The target is a VapC45 PIN like domain-containing protein from Alphaproteobacteria.

Target sequence: MNIIGDEHVSPKIVRAVREIALRRTWTLEHVIGSAYRSRPDEDWIAAFAHAGGHVFLSADRDMLRRPTLLAKISQLDLIGIYLPAQWAEARKQYQAAHILYWWPEIERVIETCQKGTAWIVPKGLGSGELRLHVERRGNNAWQQKRQG

Starting minibinder sequence: HKSSKSSKEEAKEFVEKAMKALLELLDDDDDDSEYDKEMKKSLKKIFDKFAKKSSKSSHPYSNARIVQMFLEEFLENFEKKKKKDDDDDDDDDS

Predicted complex (target, then binder):
Amino acid sequence: MNIIGDEHVSPKIVRAVREIALRRTWTLEHVIGSAYRSRPDEDWIAAFAHAGGHVFLSADRDMLRRPTLLAKISQLDLIGIYLPAQWAEARKQYQAAHILYWWPEIERVIETCQKGTAWIVPKGLGSGELRLHVERRGNNAWQQKRQG
Amino acid sequence: HKSSKSSKEEAKEFVEKAMKALLELLDDDDDDSEYDKEMKKSLKKIFDKFAKKSSKSSHPYSNARIVQMFLEEFLENFEKKKKKDDDDDDDDDS
């Protein structure tokens, strides 16, 4: 699985995940250190998918409110992993500890979920699981995704 | 012969990497706040606890589980400053 972190997740946090928790055969990169730097969401996401990308990690919850963008991501067979709404307001050491805590469950979801789906990481600790994001009005676009 | 490292040393290495990553992020905060100094102290104490625990001979934990336990305890220290309710077994690790 080839994973990229967006600009709302610190490059240092992405490095920590890569060095500590990431599965050996998987890759994790960051948009800032890549050819995707400074490109609009619609552009870099499509370019990443066409280059063989599978998963993106984002703290930009506004993406979940953009149904045309979500439909495009789903059509590209990308898996979206979204951090909880309060995550960006926390101190960076909380952000790092939180994502490292959940990372094994994130990998399990990536392995087992349908491509083109969006998942939200829980806010707290405990026995929770990642939550599938479901579009209320646009569930048609989500539920028609291609069979894989 | 070859270096087949034990699970205890492997777990300690992962916890140490997690501690170093968290310390680096604390240093990136441009402040000398008492909060950051207390967090650094707490983090080092928790690391020593899990380094000692990983040296026990009884049962190897998976590396991911050890890191989760370390991170869980670190995050619990965050919550204690904001909440007084911790009837969950925070002293379970005697």

Nothing here is measured; all structures and effects on binding are computed predictions.

## Mutant 1: Leu26Ile

Binder Leu26, in helix 1, rests against target Gln93. In the Leu26Ile mutant, predicted binding is greatly enhanced. Isoleucine keeps the Gln93 contact, but the binder shifts and its Phe74 now reaches target Tyr94. Branching closer to the backbone may let the helices settle more snugly. This mutant becomes the parent.

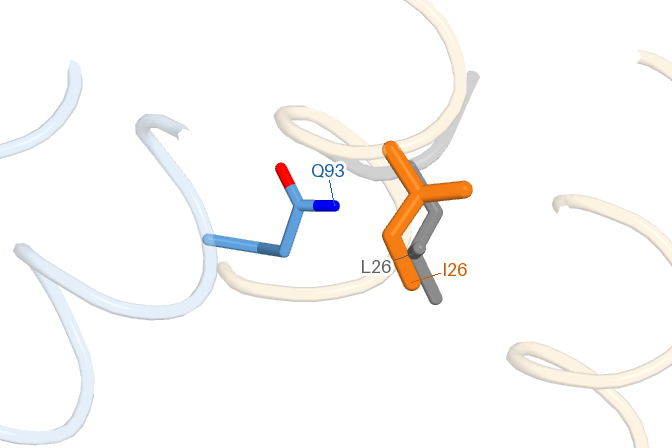
Leu26Ile beside target Gln93, with the old side chain gray, the new one orange and target residues blue. In every panel, a dashed line is a polar contact in that particular model; only those that persist from model to model count as bonds in the text.

## Mutant 2: Asp31Ser, Gln68Leu, Phe78Tyr

Binder loop residue Asp31 has no steady target contact. In helix 3, Gln68 lies against target Tyr101 and hydrogen-bonds to its backbone, while Phe78 meets target Tyr94. With these substitutions, predicted binding comes out far weaker than for the parent, which is kept. No reliable complex emerges. Leucine cannot make the glutamine's hydrogen bond, a plausible cause that this mutant does not isolate.

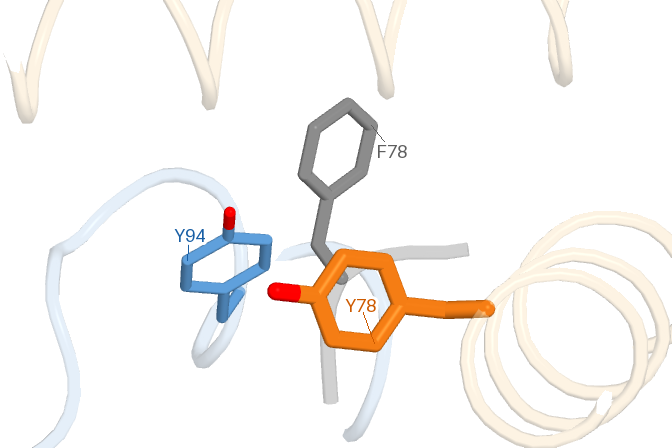
Phe78Tyr overlaid on the parent's pose, beside target Tyr94.

## Mutant 3: Ser54Ile, Phe78Tyr

Two changes are made to the binder: Ser54Ile, at a helix 2 position without steady target contact, and Phe78Tyr, at the ring touching target Tyr94. The predicted outcome is an improvement, and both carry forward. Tyr78 still meets Tyr94 and Ile54 finds no partner, so the contacts do not explain the gain or show which substitution supplies it.

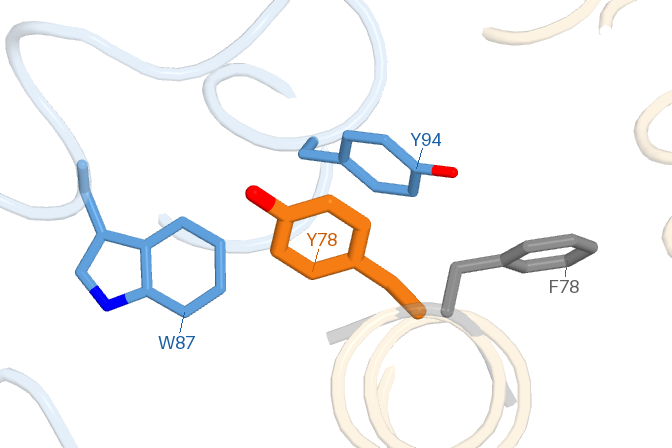
Phe78Tyr with target Trp87 and Tyr94.

## Mutant 4: Glu24Lys, Tyr35Phe, Phe74His

Binder Glu24 (helix 1) forms salt bridges with target Lys12 and Arg15. Tyr35 (helix 2) leans on target Arg91 and hydrogen-bonds to Tyr94, and Phe74 (helix 3) covers target Gln93, Tyr94 and Ala97. When introduced together, the substitutions severely impair predicted binding, and the parent stays. The binder can no longer be placed with confidence. Lys24 may repel the basic patch, and histidine may be too polar to replace Phe74.

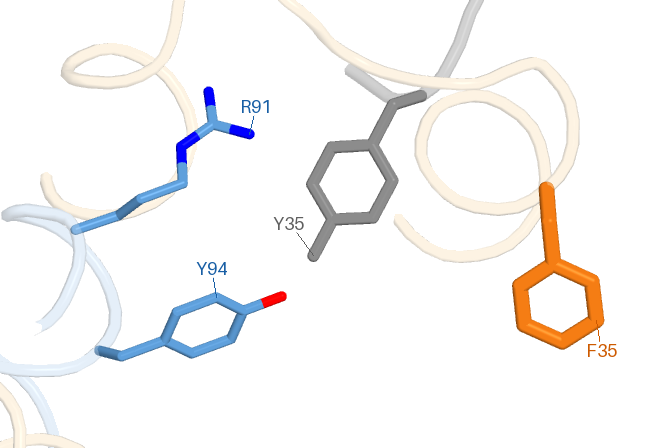
Tyr35Phe overlaid on the parent's pose, with target Arg91 and Tyr94.

## Mutant 5: Phe14Pro, Glu72Ile, Asp92Met

Binder Phe14 (helix 1) touches target Ile20, Glu72 (helix 3) lies against target Tyr101 and Leu125, and Asp92 in the tail has no regular partner. If the binder takes on these substitutions, its engagement is predicted to be impaired, so they are dropped. Ile72 keeps both contacts, but Pro14 only grazes Ile20. Binder Glu24 stops packing against target Lys12, and target Tyr94 loses its hydrogen bond from binder Tyr35 and its contact with binder Met39. Proline may distort helix 1, with effects that spread.

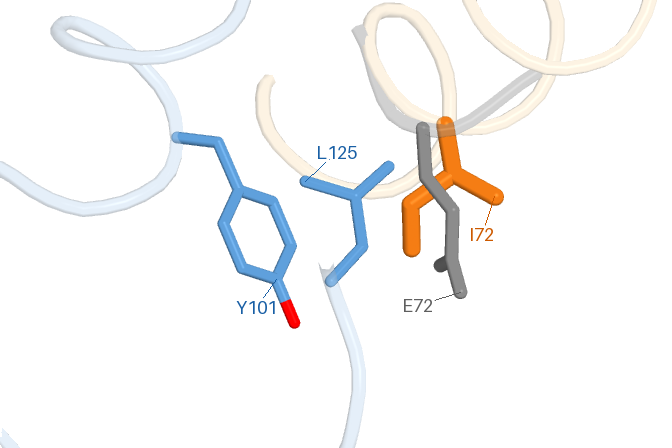
Glu72Ile with target Tyr101 and Leu125.

## Mutant 6: Phe74Leu, Leu75Tyr, Asp92Glu

In binder helix 3, Phe74 covers target Gln93, Tyr94 and Ala97, and Leu75 nestles among target Trp87, Tyr94, Ala97 and Leu125. Binder Asp92 makes no lasting contact. Modelled binding after these substitutions deteriorates sharply, leaving the parent in place. There is no dependable bound structure to inspect. Tyrosine may overfill the space around position 75, while leucine at 74 gives up a broad aromatic face.

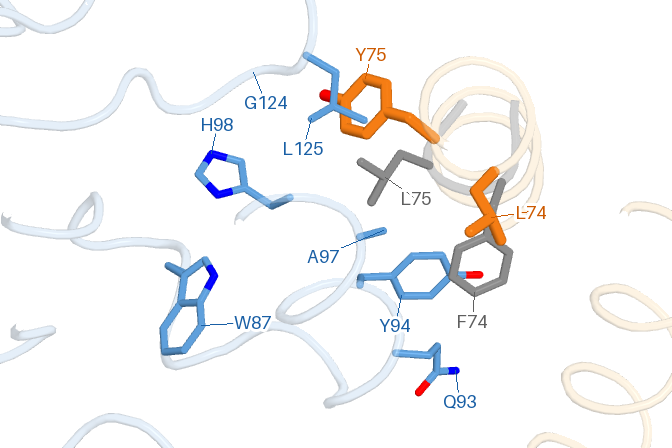
Leu75Tyr and Phe74Leu among target Trp87, Gln93, Tyr94, Ala97, His98 and Leu125.

## Mutant 7: Gln68Leu

Binder Gln68, which sits against target Tyr101 and hydrogen-bonds to its backbone, now changes alone. In the Gln68Leu mutant, predicted binding is greatly diminished, and the parent is retained. Again no convincing complex forms. Leucine offers similar bulk but no amide, so the missing hydrogen bond is the likely cause. This substitution would be enough to account for mutant 2.

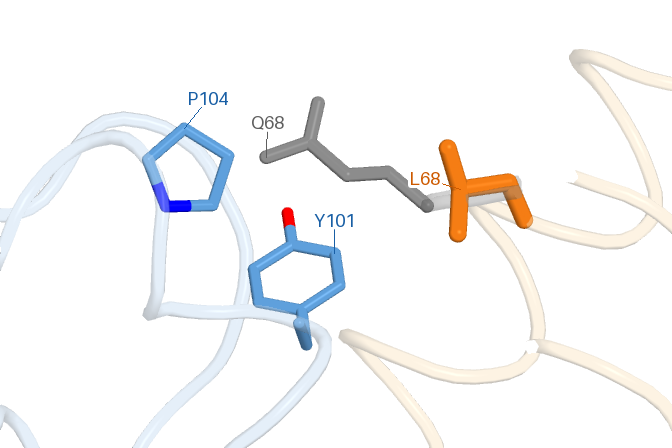
Gln68Leu overlaid on the parent's pose, with target Tyr101 and Pro104.

## Mutant 8: Glu24Asp, Leu25Phe, Glu72Arg

In binder helix 1, Glu24 pairs with target Lys12 and Arg15, and Leu25 touches target Lys12, Ile13, Lys92 and Gln93. Binder Glu72 meets target Tyr101 and Leu125. With these substitutions, computed binding comes out about equal to the parent, which stays.

Phe25 adds target Ala16 and Ala96, and binder Leu22 and Leu75 also gain contacts. However, the shorter Asp24 bridges only to Lys12, Arg72 leaves Leu125, and binder Asp28, Tyr35 and Met39 lose interactions. The gains and losses may cancel.

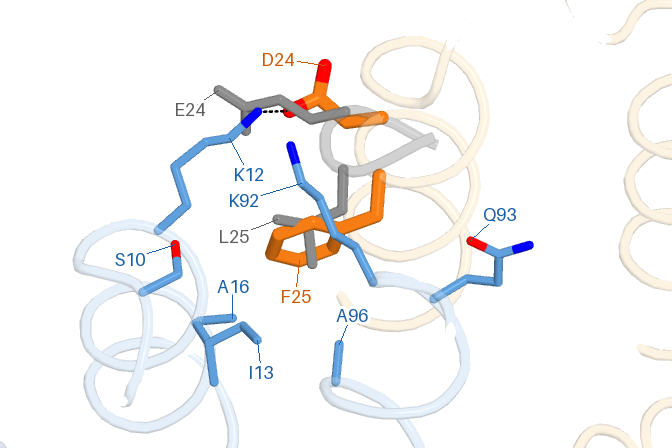
Leu25Phe and Glu24Asp with target Lys12, Ile13, Ala16, Lys92, Gln93 and Ala96.

## Mutant 9: Phe14Met, Glu76Arg

The binder receives Phe14Met, at its contact with target Ile20, and Glu76Arg, at a helix 3 position with no steady partner. The predicted outcome is essentially no change, and neither is kept. Met14 only brushes Ile20, and Arg76 scarcely reaches target Leu125. The aromatic contact at position 14 appears to contribute little.

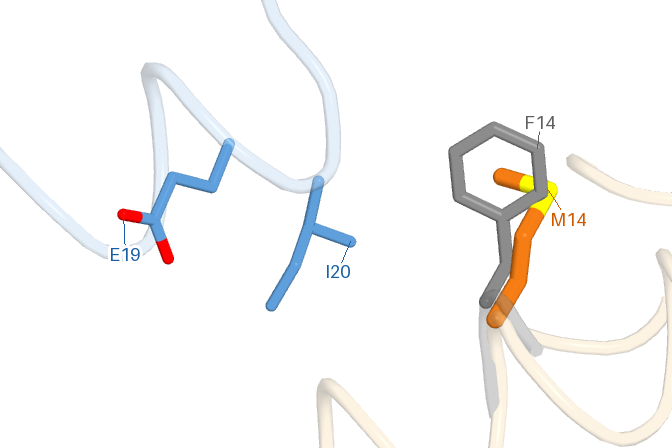
Phe14Met with target Glu19 and Ile20.

## Mutant 10: Ala21Met, Asp91Phe

Binder Ala21, in helix 1, lightly touches target Ala16 and Ile20, while Asp91 in the tail has no stable contact. When introduced into the parent, this pair impairs predicted binding and is discarded. Met21 presses against Ala16 and Ile20, and Phe91 stays unengaged. Binder Glu24 loses its packing and salt bridge with target Lys12, and binder Leu25 leaves target Ile13. The longer methionine may prop helix 1 away from the target, gaining local contact at its neighbors' expense.

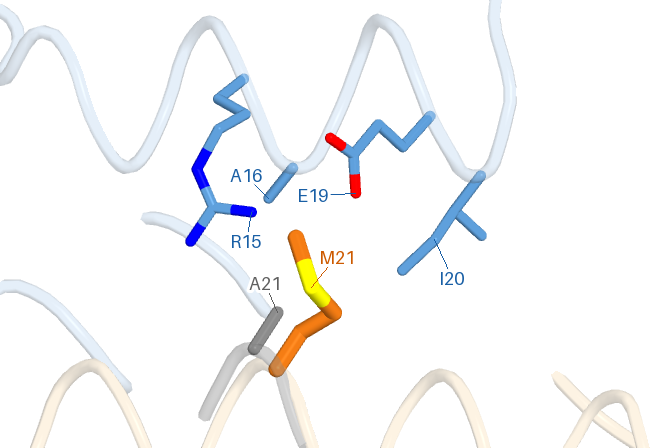
Ala21Met with target Arg15, Ala16, Glu19 and Ile20.

## Mutant 11: Ala21Ser, Glu72Thr

Binder Ala21 skims target Ala16 and Ile20, and binder Glu72 rests on target Tyr101 and Leu125. If the binder takes on both substitutions, its engagement is expected to be impaired, so the parent stands. Ser21 keeps the light contacts, but Thr72 loses Tyr101. Binder Tyr35 loses its hydrogen bond, and binder Met39 parts from target Gln93 and Tyr94. Both new residues favor helices less than the old ones, and threonine may be too short to reach Tyr101.

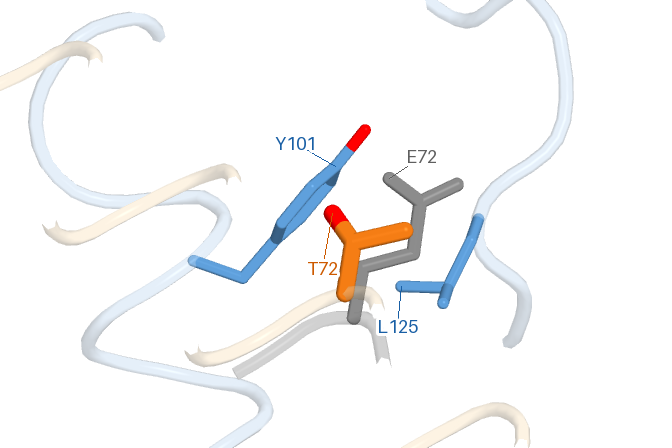
Glu72Thr with target Tyr101 and Leu125.

## Mutant 12: Asp31Ser

Binder Asp31 sits in the loop after helix 1, without a persistent target contact. Predicted binding after Asp31Ser remains comparable, and the parent is unchanged. Serine only grazes target Arg91, suggesting that this parent depends little on the charge at position 31.

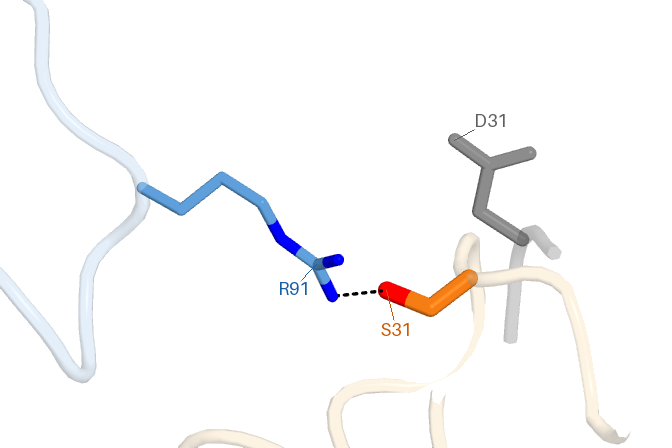
Asp31Ser beside target Arg91.

## Mutant 13: Glu72Lys, Asp92Ala

Binder Glu72 lies along target Tyr101 and Leu125, while binder Asp92 has no steady partner. In this double mutant, predicted binding is preserved, and the parent stays. Lys72 holds both contacts, Ala92 remains unengaged, and binder Leu75 adds target His98. Tolerance of a reversed charge suggests that position 72 works mainly through the hydrocarbon part of its side chain.

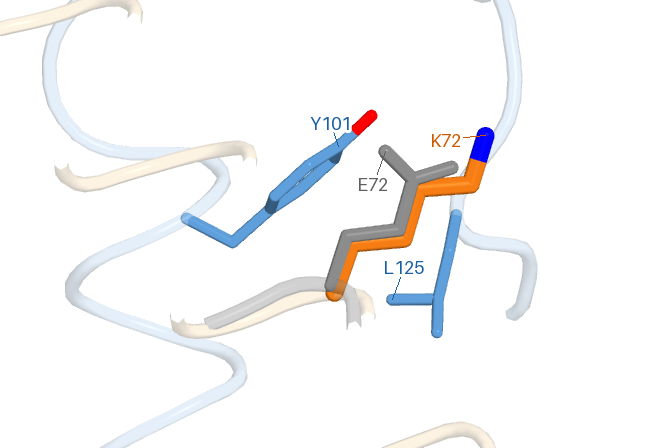
Glu72Lys with target Tyr101 and Leu125.

## Mutant 14: Phe14Thr, Asp28Glu, Asp89Glu

In binder helix 1, Phe14 touches target Ile20, and Asp28 forms salt bridges with target Lys12 and Lys92. Asp89, in helix 3, has no regular contact. With these substitutions, modelled binding comes out level with the parent, which is retained. Glu28 keeps both bridges, so either acid seems to serve. Thr14 hardly reaches Ile20, and a new backbone hydrogen bond between binder Glu89 and target Arg131 brings no evident net gain.

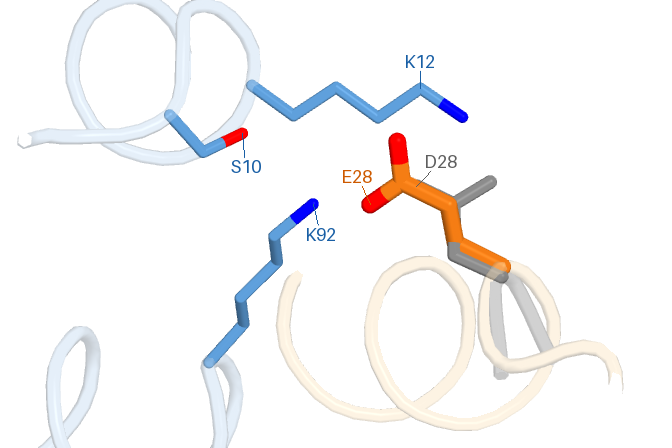
Asp28Glu with target Ser10, Lys12 and Lys92.

## Mutant 15: Tyr35Phe, Ser58Lys, Glu72Lys

Changes are made at binder Tyr35, which touches target Arg91 and hydrogen-bonds to Tyr94; at loop residue Ser58, which has no steady contact; and at Glu72, which meets target Tyr101 and Leu125. The predicted outcome is an improvement, and all three are kept.

Phe35 now lies against Tyr94, Lys72 keeps both contacts, and Lys58 finds no partner. Binder Leu22 and Leu75 gain target Ala96 and His98 respectively, while binder Leu25 and Met39 lose target Ile13 and Gln93. Since mutant 13 carries Glu72Lys without benefit, ring packing by Phe35 is a plausible contributor, though it is not isolated.

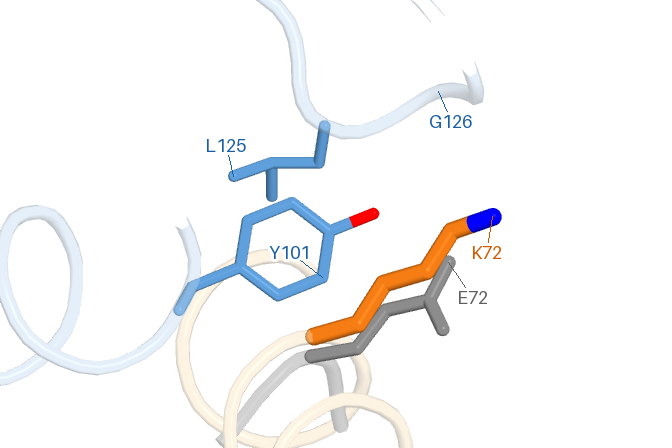
Glu72Lys with target Tyr101, Leu125 and Gly126.

## Final design

Mutant 15 is the best overall, combining Leu26Ile, Tyr35Phe, Ser54Ile, Ser58Lys, Glu72Lys and Phe78Tyr. It is predicted to bind far better than the starting design, with a confidently modelled interface.

Final sequence: HKSSKSSKEEAKEFVEKAMKALLELIDDDDDDSEFDKEMKKSLKKIFDKFAKKISKSKHPYSNARIVQMFLKEFLENYEKKKKKDDDDDDDDDS

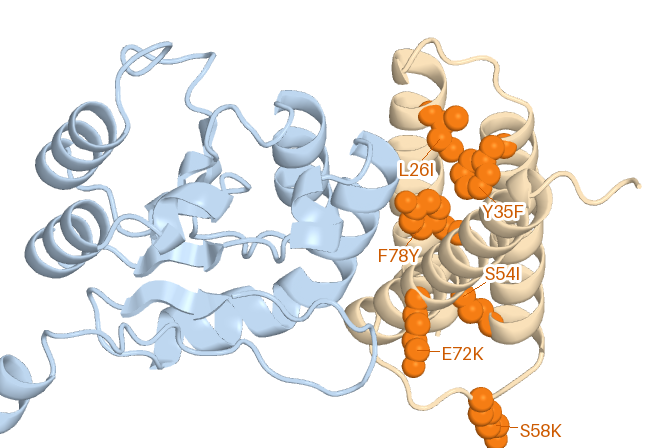
The final complex, with the target pale blue, the binder pale orange and side chains that differ from the start as orange spheres.

## What this target wants

The predictions favor a largely hydrophobic face on binder helix 3, where Leu71, Phe74, Leu75 and Tyr78 cover target Trp87, Tyr94, Ala97 and their neighbors. Beside it, binder Gln68 hydrogen-bonds to the backbone of target Tyr101, and replacing it with leucine alone causes a large predicted loss. Binder position 72 accepts either charge on a long side chain. From helix 2, Phe35 and Met39 add nonpolar packing against target Tyr94.

On helix 1, the favored pattern is alanine at 21 and hydrophobic residues at 22, 25 and 26 around target Gln93, with isoleucine at 26 giving the only gain traced to a single substitution. Acids complement the target's basic residues: binder Glu24 pairs with Lys12, binder Asp28 with Lys12 and Lys92, and binder Asp29, Asp31 and Asp36 with Arg91. Binder positions 14 and 31 appear fairly tolerant.

Besides removing the amide at 68, the predictions caution against proline at 14, methionine or serine at 21, lysine at 24, threonine at 72, histidine or leucine at 74, and tyrosine at 75. These warnings are less certain, because each comes from a mutant with several substitutions.